This target is a toxin of the RelE/ParE family from Chitinophagaceae; such toxins are typically held in check by partner antitoxins. The binder is an antibody Fv, with one heavy and one light variable domain.

Target sequence: MIYNVVFSDRSRKELEESWAWYEERQYGLGDRFSEAVINVIEQIETDPDKGLSRNTRFREAIVKTFPFLVIYRVDKQDKVIFIHSIFHSNRNPRGKYKV

Starting design, heavy then light: VH: QVQLKESGPGLVAPSQSLSITCTVSGLSLTDSIFNWVRQPPGKGLEWLGMIDEENFKNYNSTLKSRLSISKDNSKSQIFLKMNSLQTIDDARYYCVRQKDDDEPYDYWGQGTLVTVSA VL: QAVVTQESALTTSPGETVTLTCRSSTGAVTDRNNANWVQEKPDHLFTGLIGATSNRAPGVPARFSGSLIGDKAALTITGAQTEDEAIYFCALLYNDQIVFGGGTKLTVL

Structure prediction before any mutation:
Amino acid sequence: MIYNVVFSDRSRKELEESWAWYEERQYGLGDRFSEAVINVIEQIETDPDKGLSRNTRFREAIVKTFPFLVIYRVDKQDKVIFIHSIFHSNRNPRGKYKV
Amino acid sequence: QVQLKESGPGLVAPSQSLSITCTVSGLSLTDSIFNWVRQPPGKGLEWLGMIDEENFKNYNSTLKSRLSISKDNSKSQIFLKMNSLQTIDDARYYCVRQKDDDEPYDYWGQGTLVTVSA
Amino acid sequence: QAVVTQESALTTSPGETVTLTCRSSTGAVTDRNNANWVQEKPDHLFTGLIGATSNRAPGVPARFSGSLIGDKAALTITGAQTEDEAIYFCALLYNDQIVFGGGTKLTVL
Repeated sequence: MIYNVVFSDRSRKELEESWAWYEERQYGLGDRFSEAVINVIEQIETDPDKGLSRNTRFREAIVKTFPFLVIYRVDKQDKVIFIHSIFHSNRNPRGKYKV
Repeated sequence: QVQLKESGPGLVAPSQSLSITCTVSGLSLTDSIFNWVRQPPGKGLEWLGMIDEENFKNYNSTLKSRLSISKDNSKSQIFLKMNSLQTIDDARYYCVRQKDDDEPYDYWGQGTLVTVSA
Repeated sequence: QAVVTQESALTTSPGETVTLTCRSSTGAVTDRNNANWVQEKPDHLFTGLIGATSNRAPGVPARFSGSLIGDKAALTITGAQTEDEAIYFCALLYNDQIVFGGGTKLTVL
């Protein structure tokens, strides 16, 4: 409850692009996608350590219904949850942690 | 060519603090993750923690209450501070570079020996 | 906490293929454990060989390769050379923590 959520430039762009892609397929689907992402982020705020850890910095949490991961890190000292990427599961995983 | 060089106090009294400086040449601190690793005499390696390009830090969970890692990009220096030293903290302390999360721990300093003794 | 186990010592001969293994107390080693291999030569000369199971560091000879074999991470030296005599450590990732094995002393006779 005490963490500030901050989006990287990358994750902000990815969220906007993916919203637009879904909205082009079906009116309102972009909003449902964004809602699913927000729900995962709220779960992360409740339990920041629950996401699967893949290295010494980043964790990942599954977006329900949509083939995406939220890639994030937790700065416990500054009380920040930094959303690094909203990553499409079909993309090359070596791109998960790039800036 | 990349070099990492640790400089520390050598001998530390029990219950005192340790400060070690890693001086880096041949790359910018904004290009890499840096780790601290120690090796107690006659034993294996123990990871202490890391600092990344953007000052994100993570520590060995068993030691984190005693550890602090920081850096000064303009001086190309990375710092390790450890509080409340005991003889179990006797070790050679290493600064270690990692280009990115999926890359090897490729460059190591020579290490600096720290002995905790009265 | 997890324990990472390596052979304490292995002996090989020049030209032979030798495989060092790295076992996890928590189960099978997978790519999620991000296995790393590090070489230590006298005096305290450490060099990183492999990251992310199989990613060879630049400048590391091609005879060094990393893989998963069965439920373990493995470092294979194909055509061992006398200069490969060293101590080899593996490191495994558990959650956001790095745990090193005890090291394998490789003798090349």

Residues are numbered sequentially along each chain shown. The structures and binding effects described here, however plausible, are computed, not measured.

In its modelled pose, the starting design sits on a strongly basic patch. Target Arg57 is the hub: heavy Asp52, Glu53, Asp100 and Asp101 all form salt bridges with it, while heavy Ile33, Met50 and Phe56 pack against it. Nearby, heavy Glu54 pairs with target Arg73, and heavy Asn58 hydrogen-bonds to the backbone of target Thr56. The light chain covers the neighboring loop, where Arg32, Leu93, Asn95, Asp96 and Ile98 touch target residues between Leu52 and Arg59. Light Arg32 also lies close to target Arg54, a like charge.

Each round compares one or two changes with the parent sequence, meaning the best design so far. A change is carried forward only if computed binding goes up.

## Round 1: heavy 56 and light 98

Problem: Heavy Phe56 to His, in CDR-H2, is combined with light Ile98 to Lys, in CDR-L3. What happens to predicted binding?

Solution: The pair is predicted to bind worse, so the parent sequence stands. Phe56 packs on target Arg57 and Arg73, and Ile98 on target Thr56. The model gives no trustworthy placement for either new side chain. One likely factor is that Lys brings positive charge to an already basic surface, but the two effects cannot be separated.

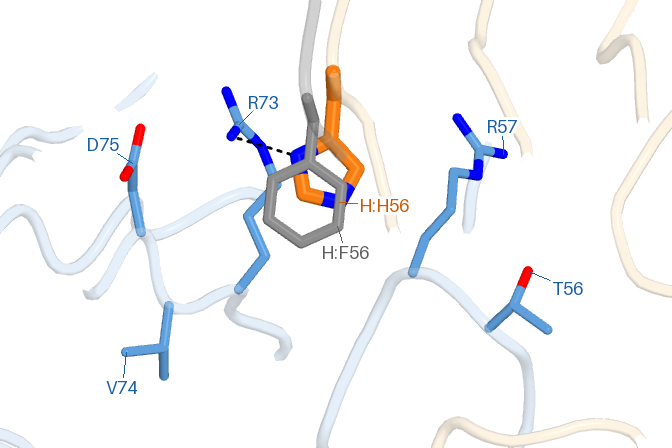
Heavy Phe56 to His, with the old side chain in gray, the new one in orange and target residues, including Arg57 and Arg73, in blue. In every panel, a dashed line is a polar contact in that particular model; the text goes by what most predictions agree on, which may be fewer bonds.

## Round 2: heavy 100 and heavy 103

Problem: Two acids in CDR-H3 change together: heavy Asp100 to Leu and heavy Glu103 to Asp. Does the interface gain or lose?

Solution: Computed binding goes up by a large margin, and both changes join the parent sequence. Asp100 gives up its salt bridge with target Arg57, and Leu100 packs on target Lys98 instead. Glu103 hardly meets target Arg94, whereas Asp103 forms a salt bridge with it. Arg57 still has other acidic partners, which may be why losing one is tolerable. Credit belongs to the pair.

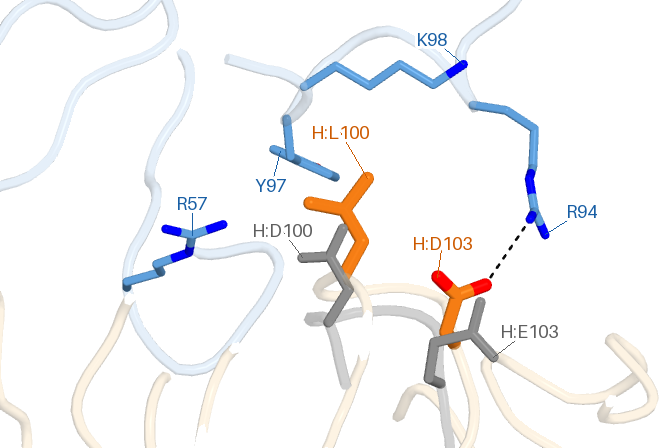
Heavy Asp100 to Leu and heavy Glu103 to Asp, shown with target Arg57, Arg94, Tyr97 and Lys98.

## Round 3: heavy 52 and light 98

Problem: Heavy Asp52 to Leu, in CDR-H2, is paired with light Ile98 to Leu, in CDR-L3. How does the combination fare?

Solution: It is computed to be strongly unfavorable, and neither change is kept. Asp52 both packs on target Arg57 and forms a salt bridge with it; Ile98 packs on target Thr56. The new contacts cannot be read with confidence. Leu has no charge to offer Arg57, which probably hurts, though the light-chain change may contribute.

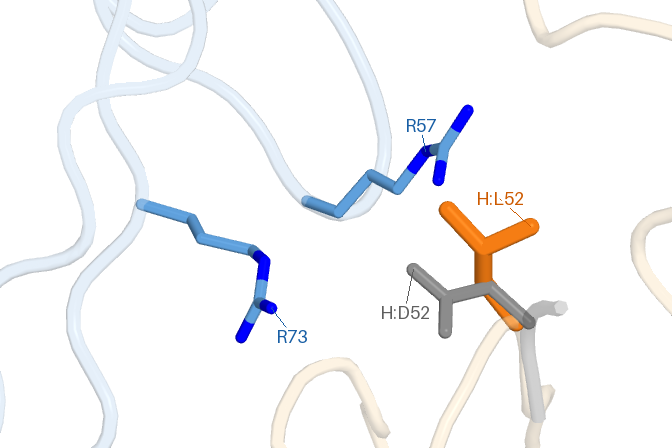
Heavy Asp52 to Leu, laid onto the earlier design's pose, near target Arg57 and Arg73.

## Round 4: heavy 101

Problem: Heavy Asp101 to Leu replaces an acid in CDR-H3 with a greasy side chain of similar size. Is that a fair exchange?

Solution: No; the variant is predicted to bind far worse, and Asp101 stays. This acid forms a salt bridge with target Arg57 and packs among target Asn55, Arg57, Phe58 and Tyr97. Where Leu101 would settle is unclear in the model. Loss of the negative charge beside Arg57 is the likeliest cause.

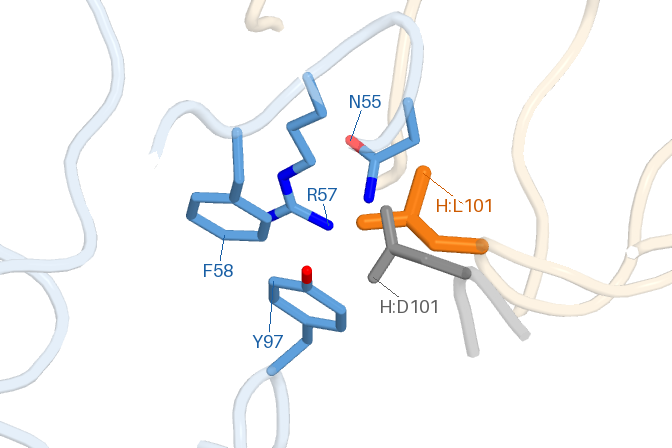
Heavy Asp101 to Leu, with target Asn55, Arg57, Phe58 and Tyr97.

## Round 5: heavy 54

Problem: Heavy Glu54 to Asp, in CDR-H2, keeps the charge but shortens the side chain. Does the length matter?

Solution: The shorter acid is predicted to bind better, and Asp54 enters the parent sequence. Both versions make a salt bridge with target Arg73, so that contact alone does not explain the gain. Elsewhere, light Asn34 gains a hydrogen bond to the backbone of target Arg54, while light Asn95 loses one to target Ser53. Perhaps the shorter side chain simply fits more comfortably.

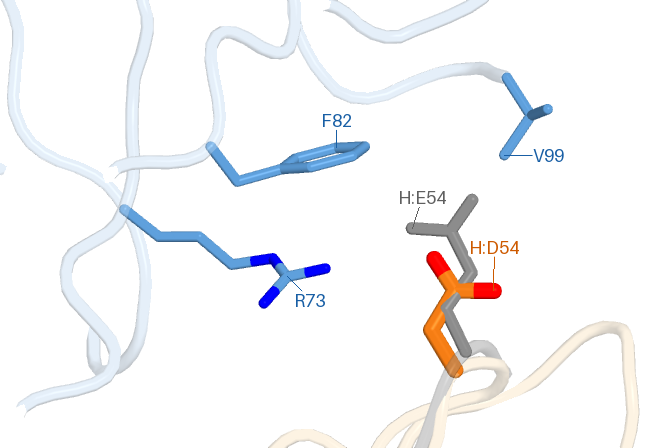
Heavy Glu54 to Asp, near target Arg73, Phe82 and Val99.

## Round 6: light 96

Problem: Light Asp96 to Gln, in CDR-L3, swaps a charged side chain for a longer, neutral amide. Which does the model prefer?

Solution: Gln is computed to be favorable, and it is carried forward. Asp96 packs on target Thr56. Gln96 keeps that contact, adds packing on target Arg59, and its side chain hydrogen-bonds to the backbone of target Arg57 and Phe58. Its own backbone also bonds to target Ser53, a role light Asn95 gives up. The amide's hydrogen-bonding ability plausibly accounts for the gain.

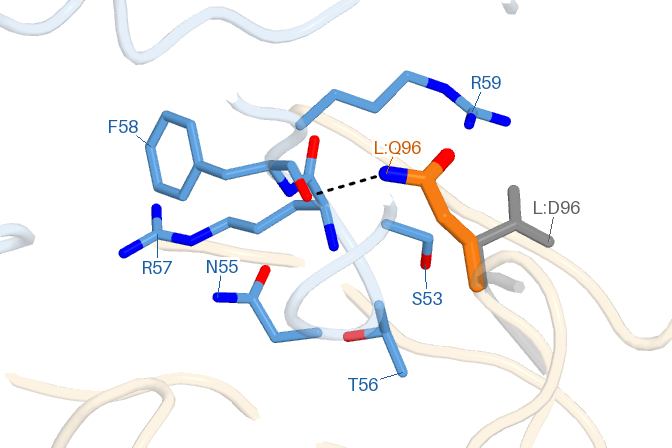
Light Asp96 to Gln, with target Ser53, Asn55, Thr56, Arg57, Phe58 and Arg59.

## Round 7: heavy 52 and light 95

Problem: Heavy Asp52 to Trp brings a large aromatic ring into CDR-H2, while light Asn95 to Ser trims CDR-L3. Can the ring stand in for the acid?

Solution: Computed binding goes down sharply, and the parent sequence is unchanged. Asp52 holds target Arg57 by charge and packing, and Asn95 hydrogen-bonds to target Arg59. Neither replacement has a dependable modelled position. As with Leu in Round 3, losing the acid is a reasonable suspect, but again a second change muddies the reading.

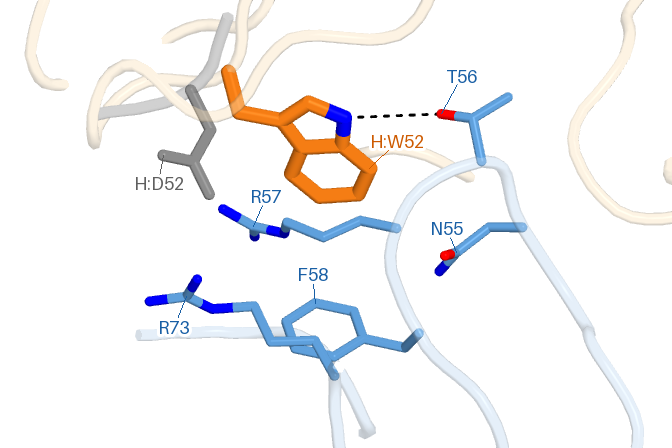
Heavy Asp52 to Trp, with target Asn55, Thr56, Arg57, Phe58 and Arg73.

## Round 8: heavy 58

Problem: Heavy Asn58 to Asp, in CDR-H2, barely alters size but adds a negative charge. Does a basic target welcome it?

Solution: It does not: the change is predicted to bind far worse, and Asn58 remains. Asn58 hydrogen-bonds to the backbone of target Thr56; Asp58 keeps only a marginal contact there. The salt bridge between heavy Asp54 and target Arg73 disappears too. Since the two side chains are so alike in size, the added charge is the probable culprit.

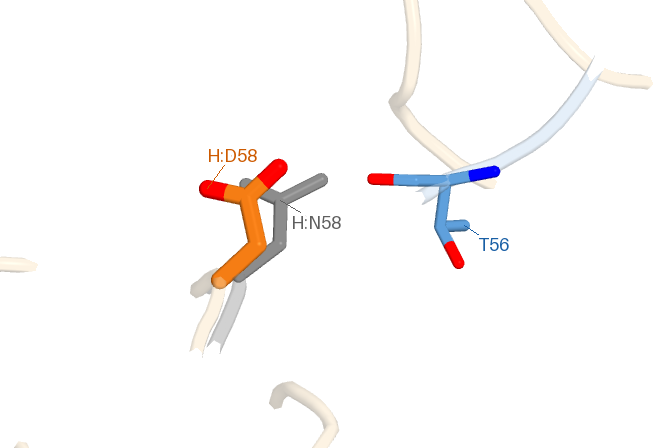
Heavy Asn58 to Asp, beside target Thr56.

## Round 9: heavy 56

Problem: Heavy Phe56 to Pro removes an aromatic ring from CDR-H2. What follows?

Solution: The variant is computed to be highly unfavorable, and Phe56 stays. Phe56 packs on target Arg57, Arg73 and Asp75, while Pro56 packs only on Asp75, with a backbone hydrogen bond to Arg73. Heavy Asp52 gains a salt bridge with Arg73, but heavy Glu53 loses its own with Arg57. The smaller Pro likely cannot replace the ring's broad cover over the two arginines.

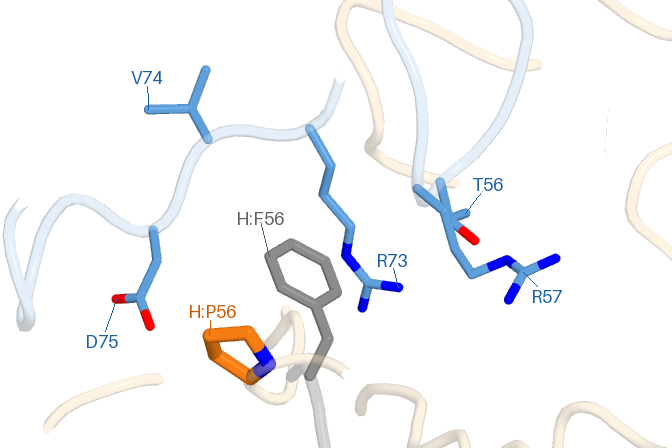
Heavy Phe56 to Pro, with target Thr56, Arg57, Arg73, Val74 and Asp75.

## Round 10: light 93 and light 96

Problem: In CDR-L3, light Leu93 to Trp adds bulk while light Gln96 to Thr shortens a side chain. Does the loop accept both?

Solution: Together they are predicted to bind far worse, so neither is retained. Leu93 packs on target Arg54 and Asn55; Gln96 bonds to the backbone of target Arg57 and Phe58. The modelled positions of Trp93 and Thr96 are too uncertain to interpret. Thr lacks the amide of Gln, a possible cause, but Trp may be equally to blame.

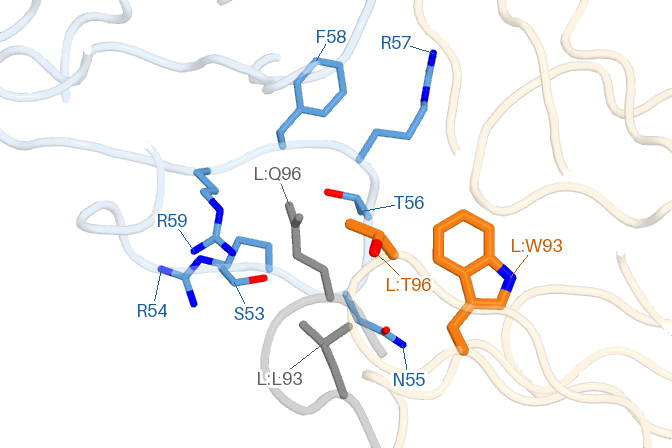
Light Leu93 to Trp and light Gln96 to Thr, with target residues from Ser53 to Arg59.

## Round 11: heavy 52 and heavy 100

Problem: Heavy Asp52 to Glu lengthens an acid in CDR-H2, and heavy Leu100 to Met alters a nonpolar side chain in CDR-H3. Are such conservative changes harmless?

Solution: Not according to the model, where computed binding goes down, and the parent sequence holds. Yet Glu52 still packs on and pairs with target Arg57, and Met100 still packs on target Tyr97 and Lys98. Heavy Asp102 even gains a salt bridge with target Arg94, while heavy Ile33 loses its packing on Arg57. These contacts do not clearly explain the drop.

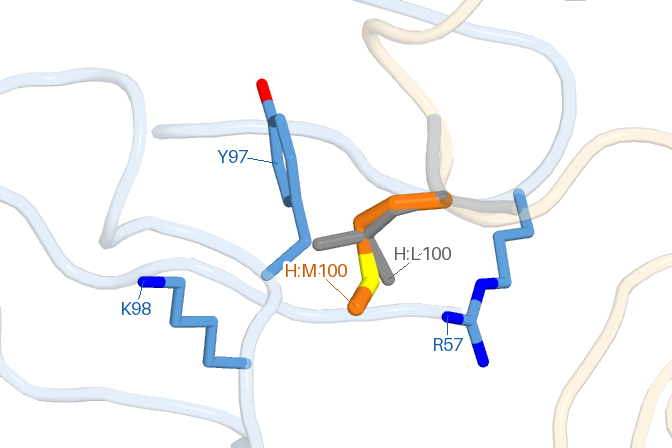
Heavy Leu100 to Met, near target Arg57, Tyr97 and Lys98.

## Round 12: heavy 33 and heavy 100

Problem: Heavy Ile33 to Val trims CDR-H1, and heavy Leu100 to Thr makes CDR-H3 more polar. What is the combined effect?

Solution: The pair is predicted to bind far worse and is dropped. Ile33 packs on target Arg57, but Val33 scarcely reaches it. Leu100 packs on target Tyr97 and Lys98, whereas Thr100 has no lasting contact with the target. Light Gln96 picks up packing on Arg57, evidently too little to compensate. Lost nonpolar surface is a sensible explanation, shared between both positions.

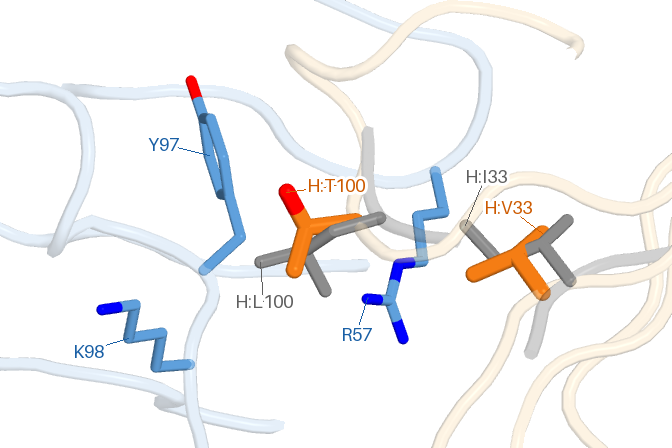
Heavy Ile33 to Val and heavy Leu100 to Thr, with target Arg57, Tyr97 and Lys98.

## Round 13: heavy 101 and light 32

Problem: Heavy Asp101 to Trp, in CDR-H3, accompanies light Arg32 to Leu, in CDR-L1. The second change removes a positive charge near target Arg54. Does the pair help?

Solution: Computed binding falls steeply, and both original residues stay. Asp101 bridges to target Arg57 and packs on target Asn55, Phe58 and Tyr97; Arg32 packs on target Leu52. No reliable contacts emerge for the replacements. Loss of the acid at 101 probably weighs heavily, as in Round 4, so the merit of Leu32 remains unknown.

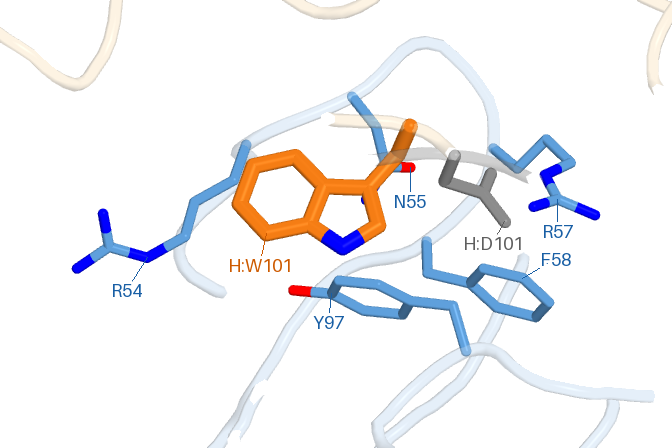
Heavy Asp101 to Trp, with target Arg54, Asn55, Arg57, Phe58 and Tyr97.

## Round 14: light 96

Problem: Light Gln96 to Asn keeps the amide in CDR-L3 but shortens its reach. Is the extra length needed?

Solution: Apparently not, as computed binding stays about level; with no gain, Gln96 is kept. Asn96 retains the backbone bond to target Ser53 and packing on Thr56. Its side chain bonds to target Ser53 and Arg59 and to the backbone of Asn55 and Phe58. Heavy Asp54 loses its salt bridge with target Arg73. The shared amide likely explains the similar result.

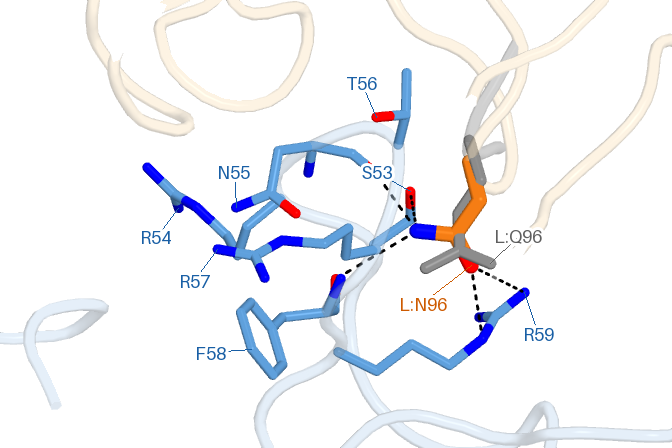
Light Gln96 to Asn, with target residues from Ser53 to Arg59.

## Round 15: heavy 56

Problem: Heavy Phe56 to Asp puts another acid into CDR-H2, facing a basic patch. Does charge beat the aromatic ring?

Solution: The acid is computed to be far less favorable, and Phe56 stays. Asp56 does form a salt bridge with target Arg73, but it loses the ring's packing on Arg57 and Arg73 and sits close to target Asp75, a like charge. That repulsion, with the lost packing, probably outweighs the new bridge.

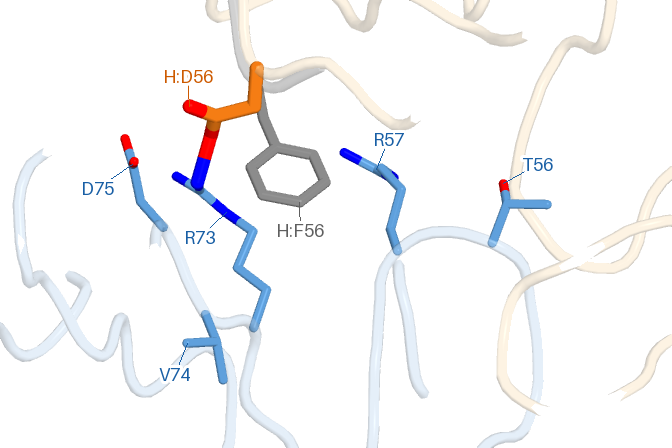
Heavy Phe56 to Asp, with target Thr56, Arg57, Arg73, Val74 and Asp75.

## Round 16: heavy 101

Problem: Heavy Asp101 to Tyr offers CDR-H3 an aromatic side chain with a polar end. Can it replace the acid?

Solution: It is predicted to bind far worse, leaving the parent sequence as it was. Tyr101 packs on target Asn55, Arg57, Phe58 and Tyr97, so contact is plentiful, but the salt bridge with Arg57 is gone. Heavy Ile33, Met50 and Glu53 also lose contacts with Arg57, although heavy Asp54 gains a bridge to it. Packing seems a poor substitute for charge here.

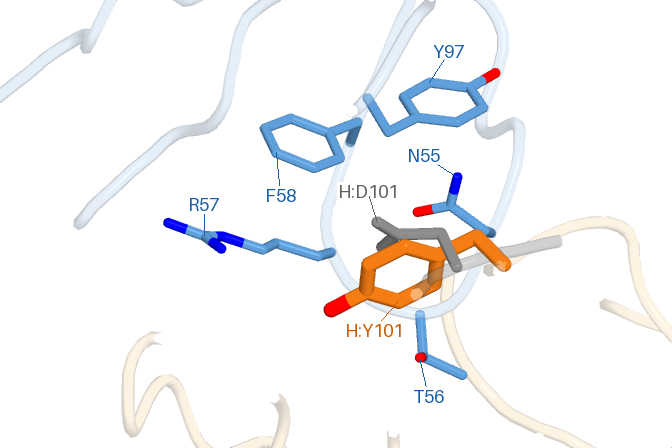
Heavy Asp101 to Tyr, with target Asn55, Thr56, Arg57, Phe58 and Tyr97.

## The design that emerges

The best design carries four changes from the start: heavy Glu54 to Asp, Asp100 to Leu and Glu103 to Asp, and light Asp96 to Gln. It is predicted to bind far better than the starting design.

Final design, heavy then light: VH: QVQLKESGPGLVAPSQSLSITCTVSGLSLTDSIFNWVRQPPGKGLEWLGMIDEDNFKNYNSTLKSRLSISKDNSKSQIFLKMNSLQTIDDARYYCVRQKLDDDPYDYWGQGTLVTVSA VL: QAVVTQESALTTSPGETVTLTCRSSTGAVTDRNNANWVQEKPDHLFTGLIGATSNRAPGVPARFSGSLIGDKAALTITGAQTEDEAIYFCALLYNQQIVFGGGTKLTVL

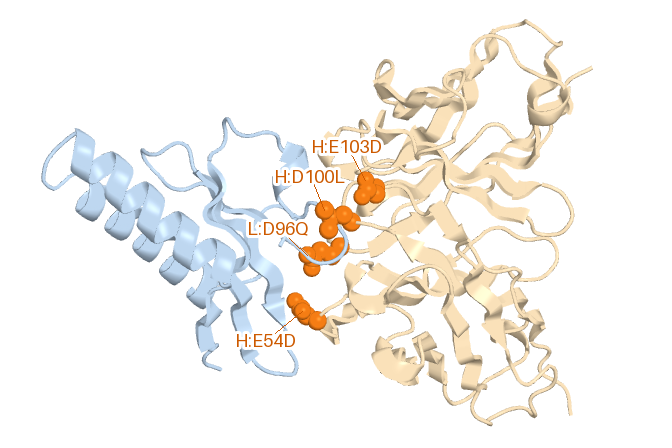
The whole final complex, with the target in pale blue, the binder in pale orange and the changed side chains as orange spheres.

## What this target wants from a binder

The predictions favor acids around target Arg57. Heavy Asp101 is the clearest case: Leu and Tyr each fail alone in the model, and Trp fails in a pair. Heavy 52 also appears to want Asp, though its replacements were all tested with partners. Heavy 54 favors Asp over Glu near target Arg73.

More acid is not always better. Heavy 56 favors Phe across the arginines, with Asp and Pro both much worse in the model, and heavy 58 favors neutral Asn over Asp. At heavy 100, nonpolar Leu looks suitable beside target Tyr97 and Lys98, though every test there was paired. Heavy Ile33 likewise looks worth keeping.

On the light chain, position 96 favors an amide, Gln or Asn, that can bond to the target's loop backbone. Leu93 and Ile98 are sensible to retain, but their replacements, like those of Arg32 and Asn95, were never isolated. Above all, avoid trading the acid at heavy 101 for bulk, or the ring at heavy 56 for charge.